The target is RNA polymerase subunit sigma-70 from Clostridium.

Target sequence: MDKRILEQYIDACAQVKETKAELEKIRRAKKRQEQDVVKGSSHDFPYTMQTYRIEGLAYASMQEPGAEDRLEEVLKERLRNAARIKQDVEVWINTIPVRMQRIIRYRIFEGMTWEQVAIRMGRGATEISMKKEYSRFMG

Starting minibinder sequence: SRLEELEARLKELLDAIDVLFRKENEAAEEGDEDAAADYSEAYKRTLSEALLTVTAIEREERS

This is the structural model for those sequences.
């Protein structure tokens, strides 16, 4: 295993984020459809009838049967893939110098900024020095 | 059951990720780059925990 597994992990996580963004678009379009009805004095507004306006393209997209369900299944597969890659990253990370293990865990797993990483590493570390150490190691 | 507990945990983490993703986008639209970065960091941390939960679910399903 080599350091390319970390790049694969970063890409797999980005793919998860992209998939969730797509799901949010579908869910938001469904919510607009539910709100997009003819406005009137709805006497049962909270429970039985809501005033909504139908938006053309958003409504057409939401009419595809199973589109949300299919994307949810894709999300599950991408989460499983990312989880397997993370296991491989954990194996690889145990083979590198302990200082770099800490830097990668703070930056990549815990999502700290380079400034926050520098604070945690101490001993005169700076945002710039942390970026440079990581860049030199990862090539 | 253990599997039900893990699946409930995963749902909580994924729901939290959805909130963090939305907050990041809202902060970016307002031009608040520091807030957007904070939400992005929380997202990465939460995703890492969710992936550990996915691994636990897969192990439970195979046992």
């Amino acid at each position: 295993m080599d350091k390319r597994i970390l790049e694969q992990y970063i890409d797999a996580c980005a793919q998860v984020k992209e998939t969730k963004a797509e799901l949010e678009k579908i869910r938001r379009a469904k919510k607009r459809q539910e709100q997009d009805v003819v406005k009137g004095s709805s006497h049962d507004f909270p429970y039985t009838m809501q005033t909504y306006r139908i938006e053309g393209l958003a409504y057409a997209s939401m009419q595809e049967p199973g589109a949300e369900d299919r994307l949810e299944e894709v999300l599950k597969e991408r989460l499983r893939n990312a989880a397997r890659i993370k296991q491989d990253v954990e194996v690889w990370i145990n083979t590198i110098p302990v200082r770099m293990q800490r830097i990668i865990r703070y930056r990549i797993f815990e999502g700290m900024t380079w400034e926050q990483v520098a604070i945690r590493m101490g001993r005169g570390a700076t945002e710039i020095s942390m970026k440079k150490e990581y860049s030199r190691f990862m090539g | 059951s253990r599997l039900e507990e893990l699946e409930a945990r995963l749902k909580e983490l994924l729901d939290a990720i959805d909130v963090l993703f939305r907050k990041e986008n809202e902060a970016a639209e307002e031009g608040d780059e520091d807030a957007a970065a904070d939400y992005s960091e929380a997202y990465k941390r939460t995703l890492s925990e969710a992936l550990l939960t996915v691994t636990a679910i897969e192990r439970e399903e195979r046992s």

All structures and effects on binding below come from a structure prediction model, so they are plausible estimates rather than measurements.

## Design 1: Arg45Met

Binder Arg45, on helix 2, rests against target Glu110. With methionine here, predicted affinity decreases sharply, and the starting sequence remains the best design so far. Met45 still touches Glu110, but contacts elsewhere disappear, including the hydrogen bond from binder Glu41 to target Gln116. A nonpolar side chain is probably a poor neighbor for the acidic Glu110.

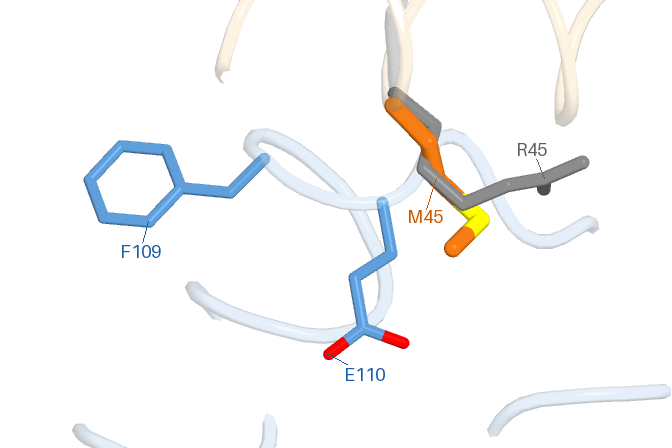
Arg45Met, with the old side chain in gray, the new one in orange, and target Phe109 and Glu110 in blue. Only one of the repeated predictions is pictured each time, with dashes for its possible hydrogen bonds; only those that persist from model to model count as bonds in the text.

## Design 2: Ser40Trp and Ser48Tyr

On binder helix 2, Ser40 grazes target Lys17, while Ser48 just reaches target Tyr9, Lys86 and Phe109. The pair is predicted to be strongly deleterious and is dropped. The model cannot place the binder reliably. Either ring may be too bulky for its site.

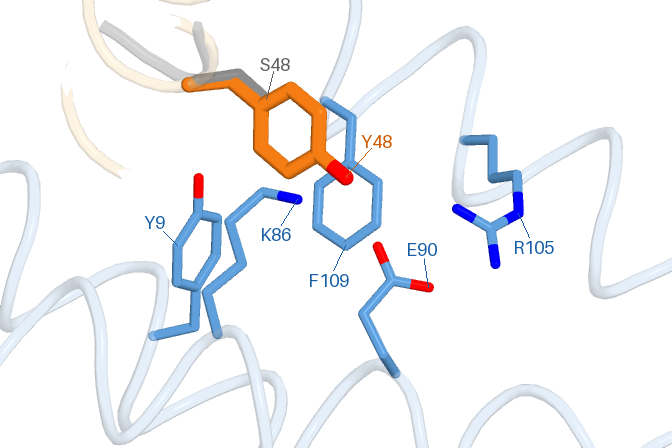
Ser48Tyr laid onto the earlier design's pose, with target Tyr9, Lys86 and Phe109.

## Design 3: Thr55Arg

Binder Thr55, late in helix 2, touches and hydrogen-bonds to target Gln87. Computed binding goes down with arginine, so threonine stays. Arg55 keeps the bond and adds contact with target Ala83, while binder Leu51 loses target Lys86. A long, positive side chain may sit uneasily near target Arg84 and Lys86.

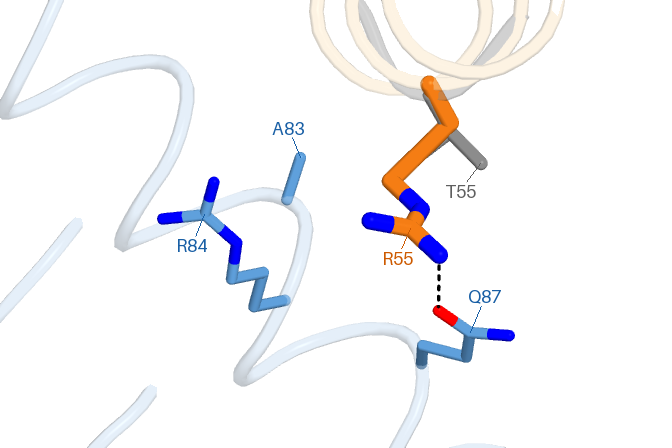
Thr55Arg beside target Ala83, Arg84 and Gln87.

## Design 4: Asp18Leu

Binder Asp18, on helix 1, forms a salt bridge with target Lys20. Leucine is predicted to diminish binding greatly and is not kept. No dependable binding arrangement emerges. Leucine cannot pair with the lysine's charge, so the missing bridge is a likely cause.

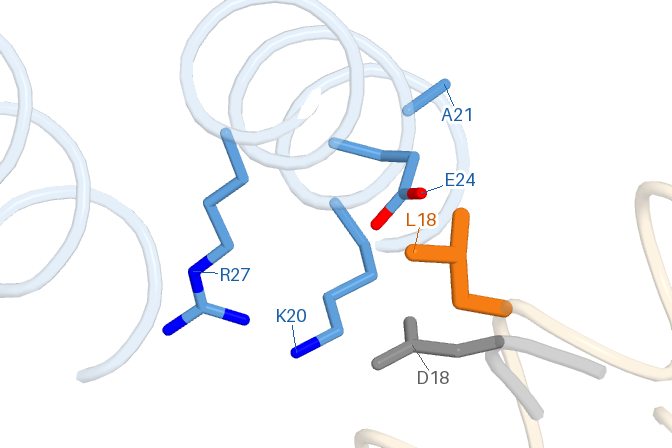
Asp18Leu with target Lys20, Ala21, Glu24 and Arg27.

## Design 5: Glu24Tyr

Further along helix 1, binder Glu24 makes a salt bridge with target Lys17. The substitution is predicted to be very harmful, and glutamate stays. The binder's position becomes uncertain. Tyrosine's neutral hydroxyl is presumably a weak replacement for a carboxylate facing lysine.

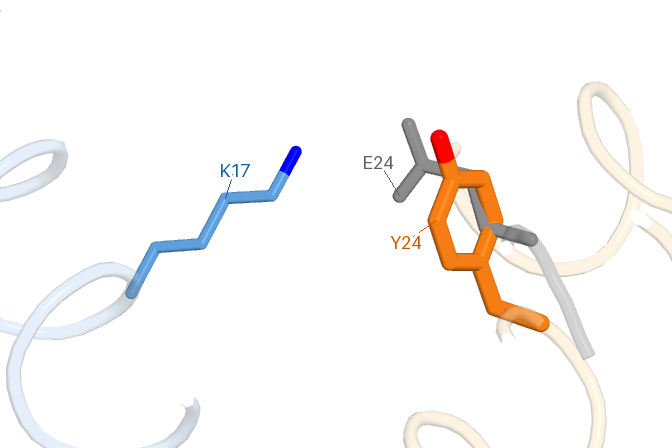
Binder Glu24Tyr next to target Lys17.

## Design 6: Arg45Met and Leu47Val

Binder Arg45 touches target Glu110, and binder Leu47, also on helix 2, lies against target Cys13. Computed binding goes down steeply, and both substitutions are set aside. Met45 still meets Glu110, but the shorter Val47 has no consistent partner, and binder Glu41 loses target Gly111 and Gln116. Arg45Met alone already carries a large predicted penalty, so the cost of valine is unclear.

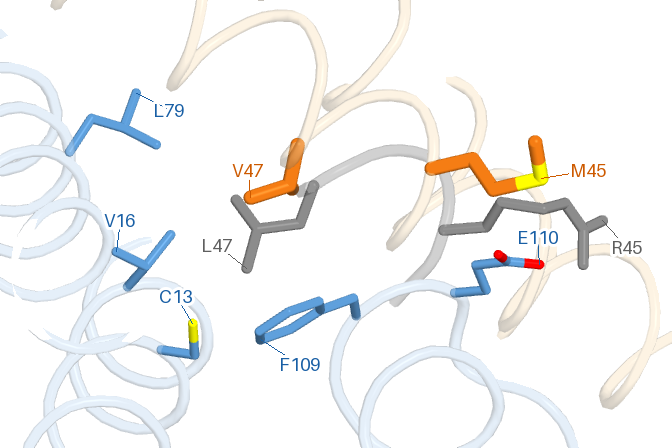
Arg45Met and Leu47Val with target Cys13, Val16, Leu79, Phe109 and Glu110.

## Design 7: Arg45Glu

This substitution reverses the charge of binder Arg45, which leans on target Glu110. Predicted affinity decreases greatly, so arginine stays. The modelled complex is too uncertain to give contacts, but repulsion between neighboring carboxylates is a reasonable explanation.

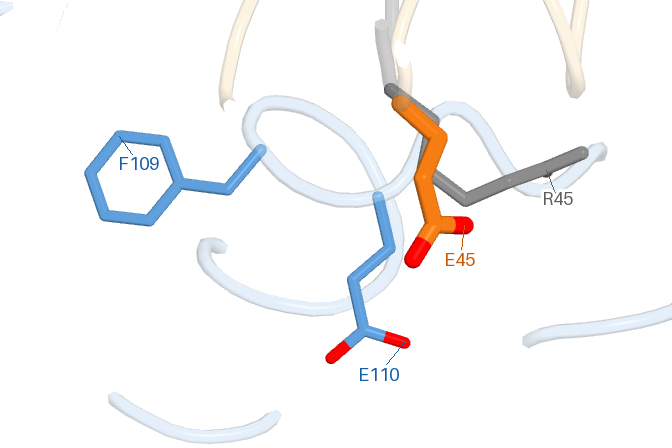
Arg45Glu beside target Phe109 and Glu110.

## Design 8: Asp18Ala and Leu51Val

Binder Asp18 pairs with target Lys20, while binder Leu51, on helix 2, nestles among target Tyr9, Leu79, Ala82, Ala83 and Lys86. Together the substitutions are predicted to be highly deleterious and are discarded. The binder has no reliable placement. Alanine removes a charge and valine probably underfills the pocket, and either could be responsible.

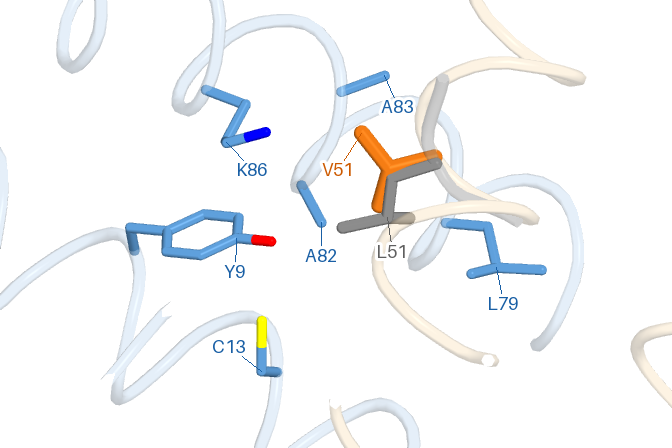
Leu51Val among target Tyr9, Cys13, Leu79, Ala82, Ala83 and Lys86.

## Design 9: Glu24Asp and Glu58Tyr

Binder Glu24 pairs with target Lys17, and binder Glu58, near the end of helix 2, forms salt bridges with target Arg80 and Arg84. Computed binding goes far down, and neither substitution is kept. No trustworthy complex is obtained. Aspartate may be too short to reach its lysine, and tyrosine offers the arginines no charge, but the effects cannot be separated.

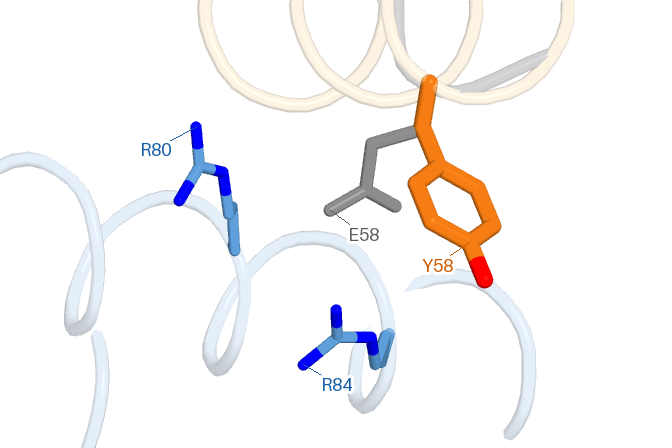
Glu58Tyr laid onto the earlier design's pose, with target Arg80 and Arg84.

## Design 10: Ser48Trp

Binder Ser48 lightly brushes target Tyr9, Lys86 and Phe109. Tryptophan is predicted to diminish binding severely, leaving the starting sequence as the best design so far. Trp48 presses against those residues and target Glu90, and binder Glu61 gains a salt bridge to target Arg80, while binder Thr55 loses its packing against target Gln87. The added contacts do not explain the decline; perhaps the large ring forces helix 2 to sit less well.

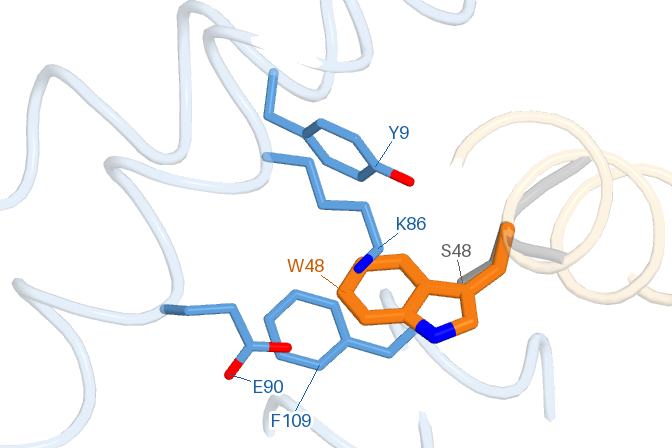
Ser48Trp with target Tyr9, Lys86, Glu90 and Phe109.

## Design 11: Ile17Leu

Binder Ile17, on helix 1, lies against target Lys20. With leucine, predicted affinity increases, and this becomes the best design so far. Leu17 touches the same lysine, so the contacts offer no explanation. Moving the branch away from the backbone may favor the helix or improve the fit along the lysine's hydrocarbon stem.

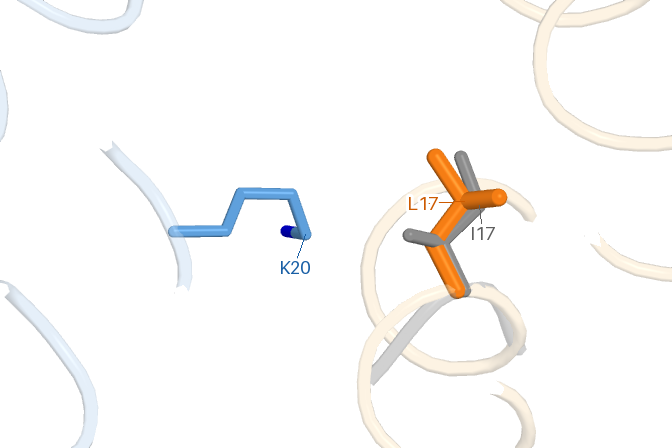
Ile17Leu beside target Lys20.

## Design 12: Leu47Tyr and Leu51Lys

In the Leu17 design, binder Leu47 contacts target Cys13, and binder Leu51 occupies the pocket lined by target Tyr9, Leu79, Ala82, Ala83 and Lys86. The pair is predicted to be very harmful and is dropped. The model finds no convincing way to seat the binder. Burying a charge in a largely nonpolar pocket is probably costly, and tyrosine may add crowding.

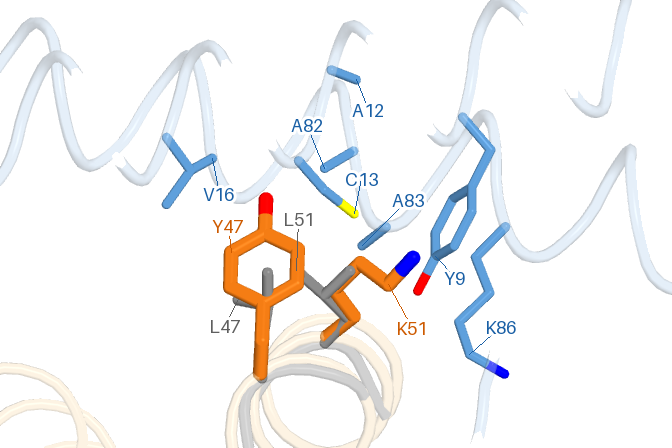
Leu51Lys and Leu47Tyr laid onto the earlier design's pose, with target Tyr9, Cys13, Ala82, Ala83 and Lys86.

## Design 13: Leu47Gln and Glu58Tyr

Binder Leu47 sits against target Cys13, while binder Glu58 only skims target Arg80 in the best design so far. Predicted affinity decreases sharply, so neither is replaced. Gln47 still reaches Cys13, Tyr58 has no stable partner, and binder Leu51 and Thr55 lose packing against target Lys86 and Gln87, respectively. Polarity at position 47, lost charge at 58, or both may loosen helix 2.

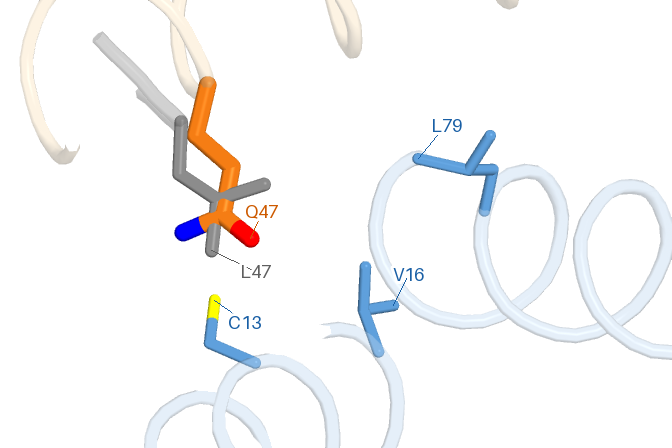
Leu47Gln with target Cys13, Val16 and Leu79.

## Design 14: Leu14Gly

Binder Leu14, on helix 1, touches target Leu79. Glycine is predicted to be neutral and is not carried forward. The side-chain contact is gone, and the Gly14 backbone hydrogen-bonds to target Lys20. This leucine seems to contribute little, or the backbone bond offsets its removal.

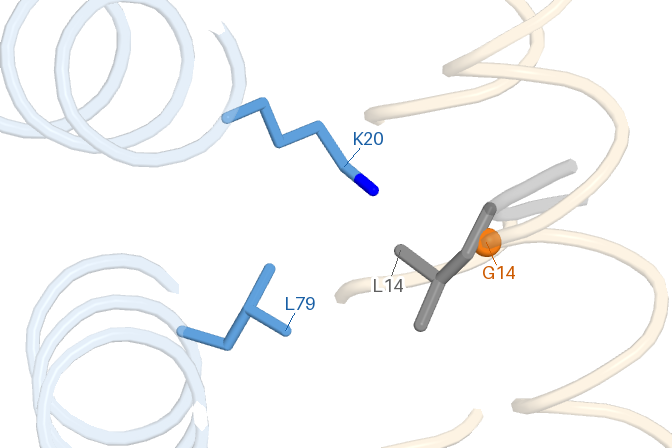
Leu14Gly with target Lys20 and Leu79.

## Design 15: Leu14Ala and Glu41Gln

Binder Leu14 meets target Leu79, and binder Glu41, on helix 2, rests on the target loop at Gly111 and Met112. Computed binding is about unchanged, and the Leu17 design stands. Ala14 makes no lasting contact, while Gln41 touches Gly111 and hydrogen-bonds to target Gln116. Binder Phe21 and Tyr43 also gain contact with target Lys20. Neither bulk at position 14 nor charge at 41 appears essential.

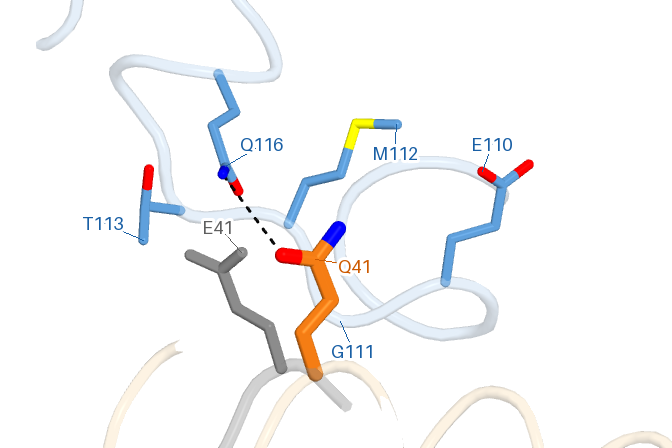
Glu41Gln with target Glu110, Gly111, Met112, Thr113 and Gln116.

## Design 16: Glu41Ser and Thr55Asp

Binder Glu41 contacts target Gly111 and Met112, and binder Thr55 hydrogen-bonds to target Gln87. The substitutions are predicted to be harmless but bring no gain, so they are not adopted. Ser41 hydrogen-bonds to the backbone of target Glu110, Asp55 keeps the bond to Gln87, and binder Glu58 gains a salt bridge with target Arg80. Small polar residues seem adequate at both sites, though opposing effects could cancel.

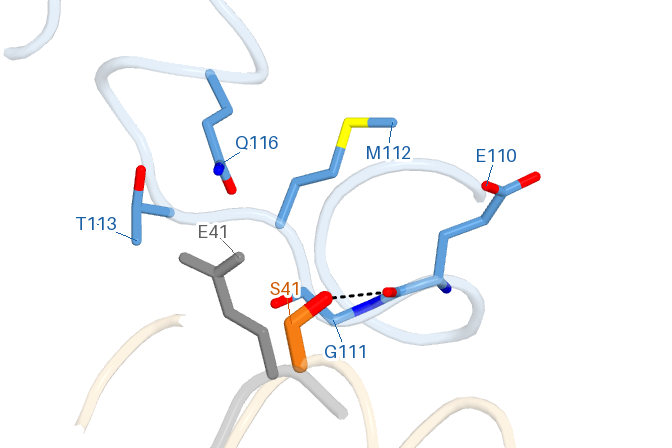
Glu41Ser beside target Glu110, Gly111, Met112, Thr113 and Gln116.

## Design 17: Lys44Thr and Ser48Val

Binder Lys44 touches target Gly111, and binder Ser48, one turn along helix 2, has only glancing contact with target Tyr9, Lys86 and Phe109. The pair is predicted to boost binding and joins Leu17 in the best design so far. Thr44 fits against target Phe109, Glu110 and Gly111, and Val48 against Lys86 and Phe109, although binder Leu51 loses Lys86. Compact, branched side chains probably cover Phe109 without the bulk of tryptophan. Neither substitution can be credited alone.

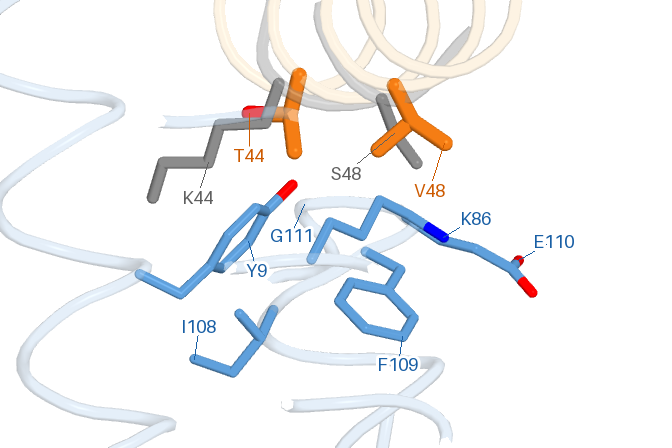
Lys44Thr and Ser48Val with target Tyr9, Lys86, Phe109, Glu110 and Gly111.

## Design 18: Arg45Gln

Binder Arg45 still lies against target Glu110 in the best design so far. Glutamine is predicted to be neutral, and arginine is retained. Gln45 touches Glu110 and hydrogen-bonds to its backbone, while binder Arg22 loses a salt bridge with target Glu24. Set beside methionine and glutamate, this suggests that donating hydrogen bonds matters more here than positive charge, although the surrounding binder sequence now differs.

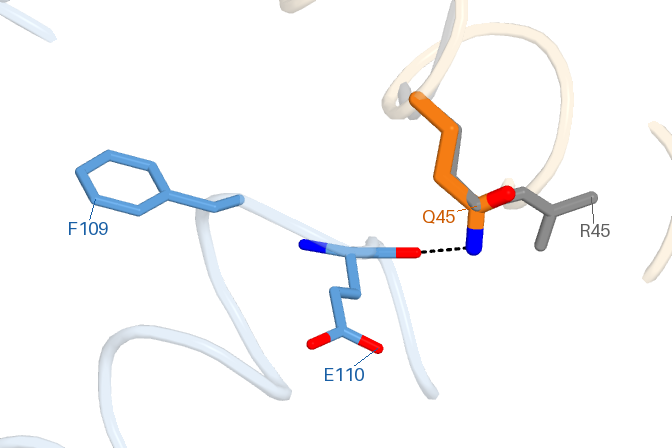
Arg45Gln next to target Phe109 and Glu110.

## The best design overall

Design 17 is the overall best, carrying Ile17Leu, Lys44Thr and Ser48Val. Its predicted affinity is far above that of the starting sequence, and its interface is modelled with confidence.

Final sequence: SRLEELEARLKELLDALDVLFRKENEAAEEGDEDAAADYSEAYTRTLVEALLTVTAIEREERS

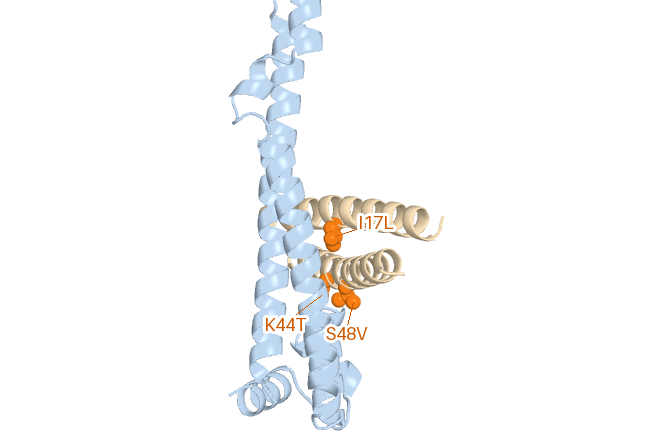
The whole final complex, with the target in pale blue, the binder in pale orange, and the side chains that differ from the start as orange spheres.

## What this target wants from a binder

On binder helix 1, the predictions favor acidic Asp18 and Glu24 opposite target Lys20 and Lys17. Leucine is preferred to isoleucine at position 17. Binder Phe21, along with Tyr43 from helix 2, also lies against Lys17, though neither is varied here.

On helix 2, they favor a nonpolar stripe of moderate size: binder Leu47 on target Cys13, and binder Leu51 in the pocket around target Tyr9, Leu79, Ala82 and Ala83, with the untested binder Val54 alongside. The compact binder pair Thr44 and Val48 suits target Phe109. Around this core, they favor arginine or glutamine at binder position 45 for target Glu110, a small hydrogen-bonding residue at 55 for target Gln87, and probably an acid at 58 for target Arg80 and Arg84. Binder positions 14 and 41 appear tolerant.

The predictions argue against removing the acids at binder positions 18 and 24, and against methionine or glutamate at 45, a large aromatic at 48, or arginine at 55. Shorter or more polar replacements for binder Leu47 and Leu51 also look unfavorable, though that evidence comes only from paired substitutions.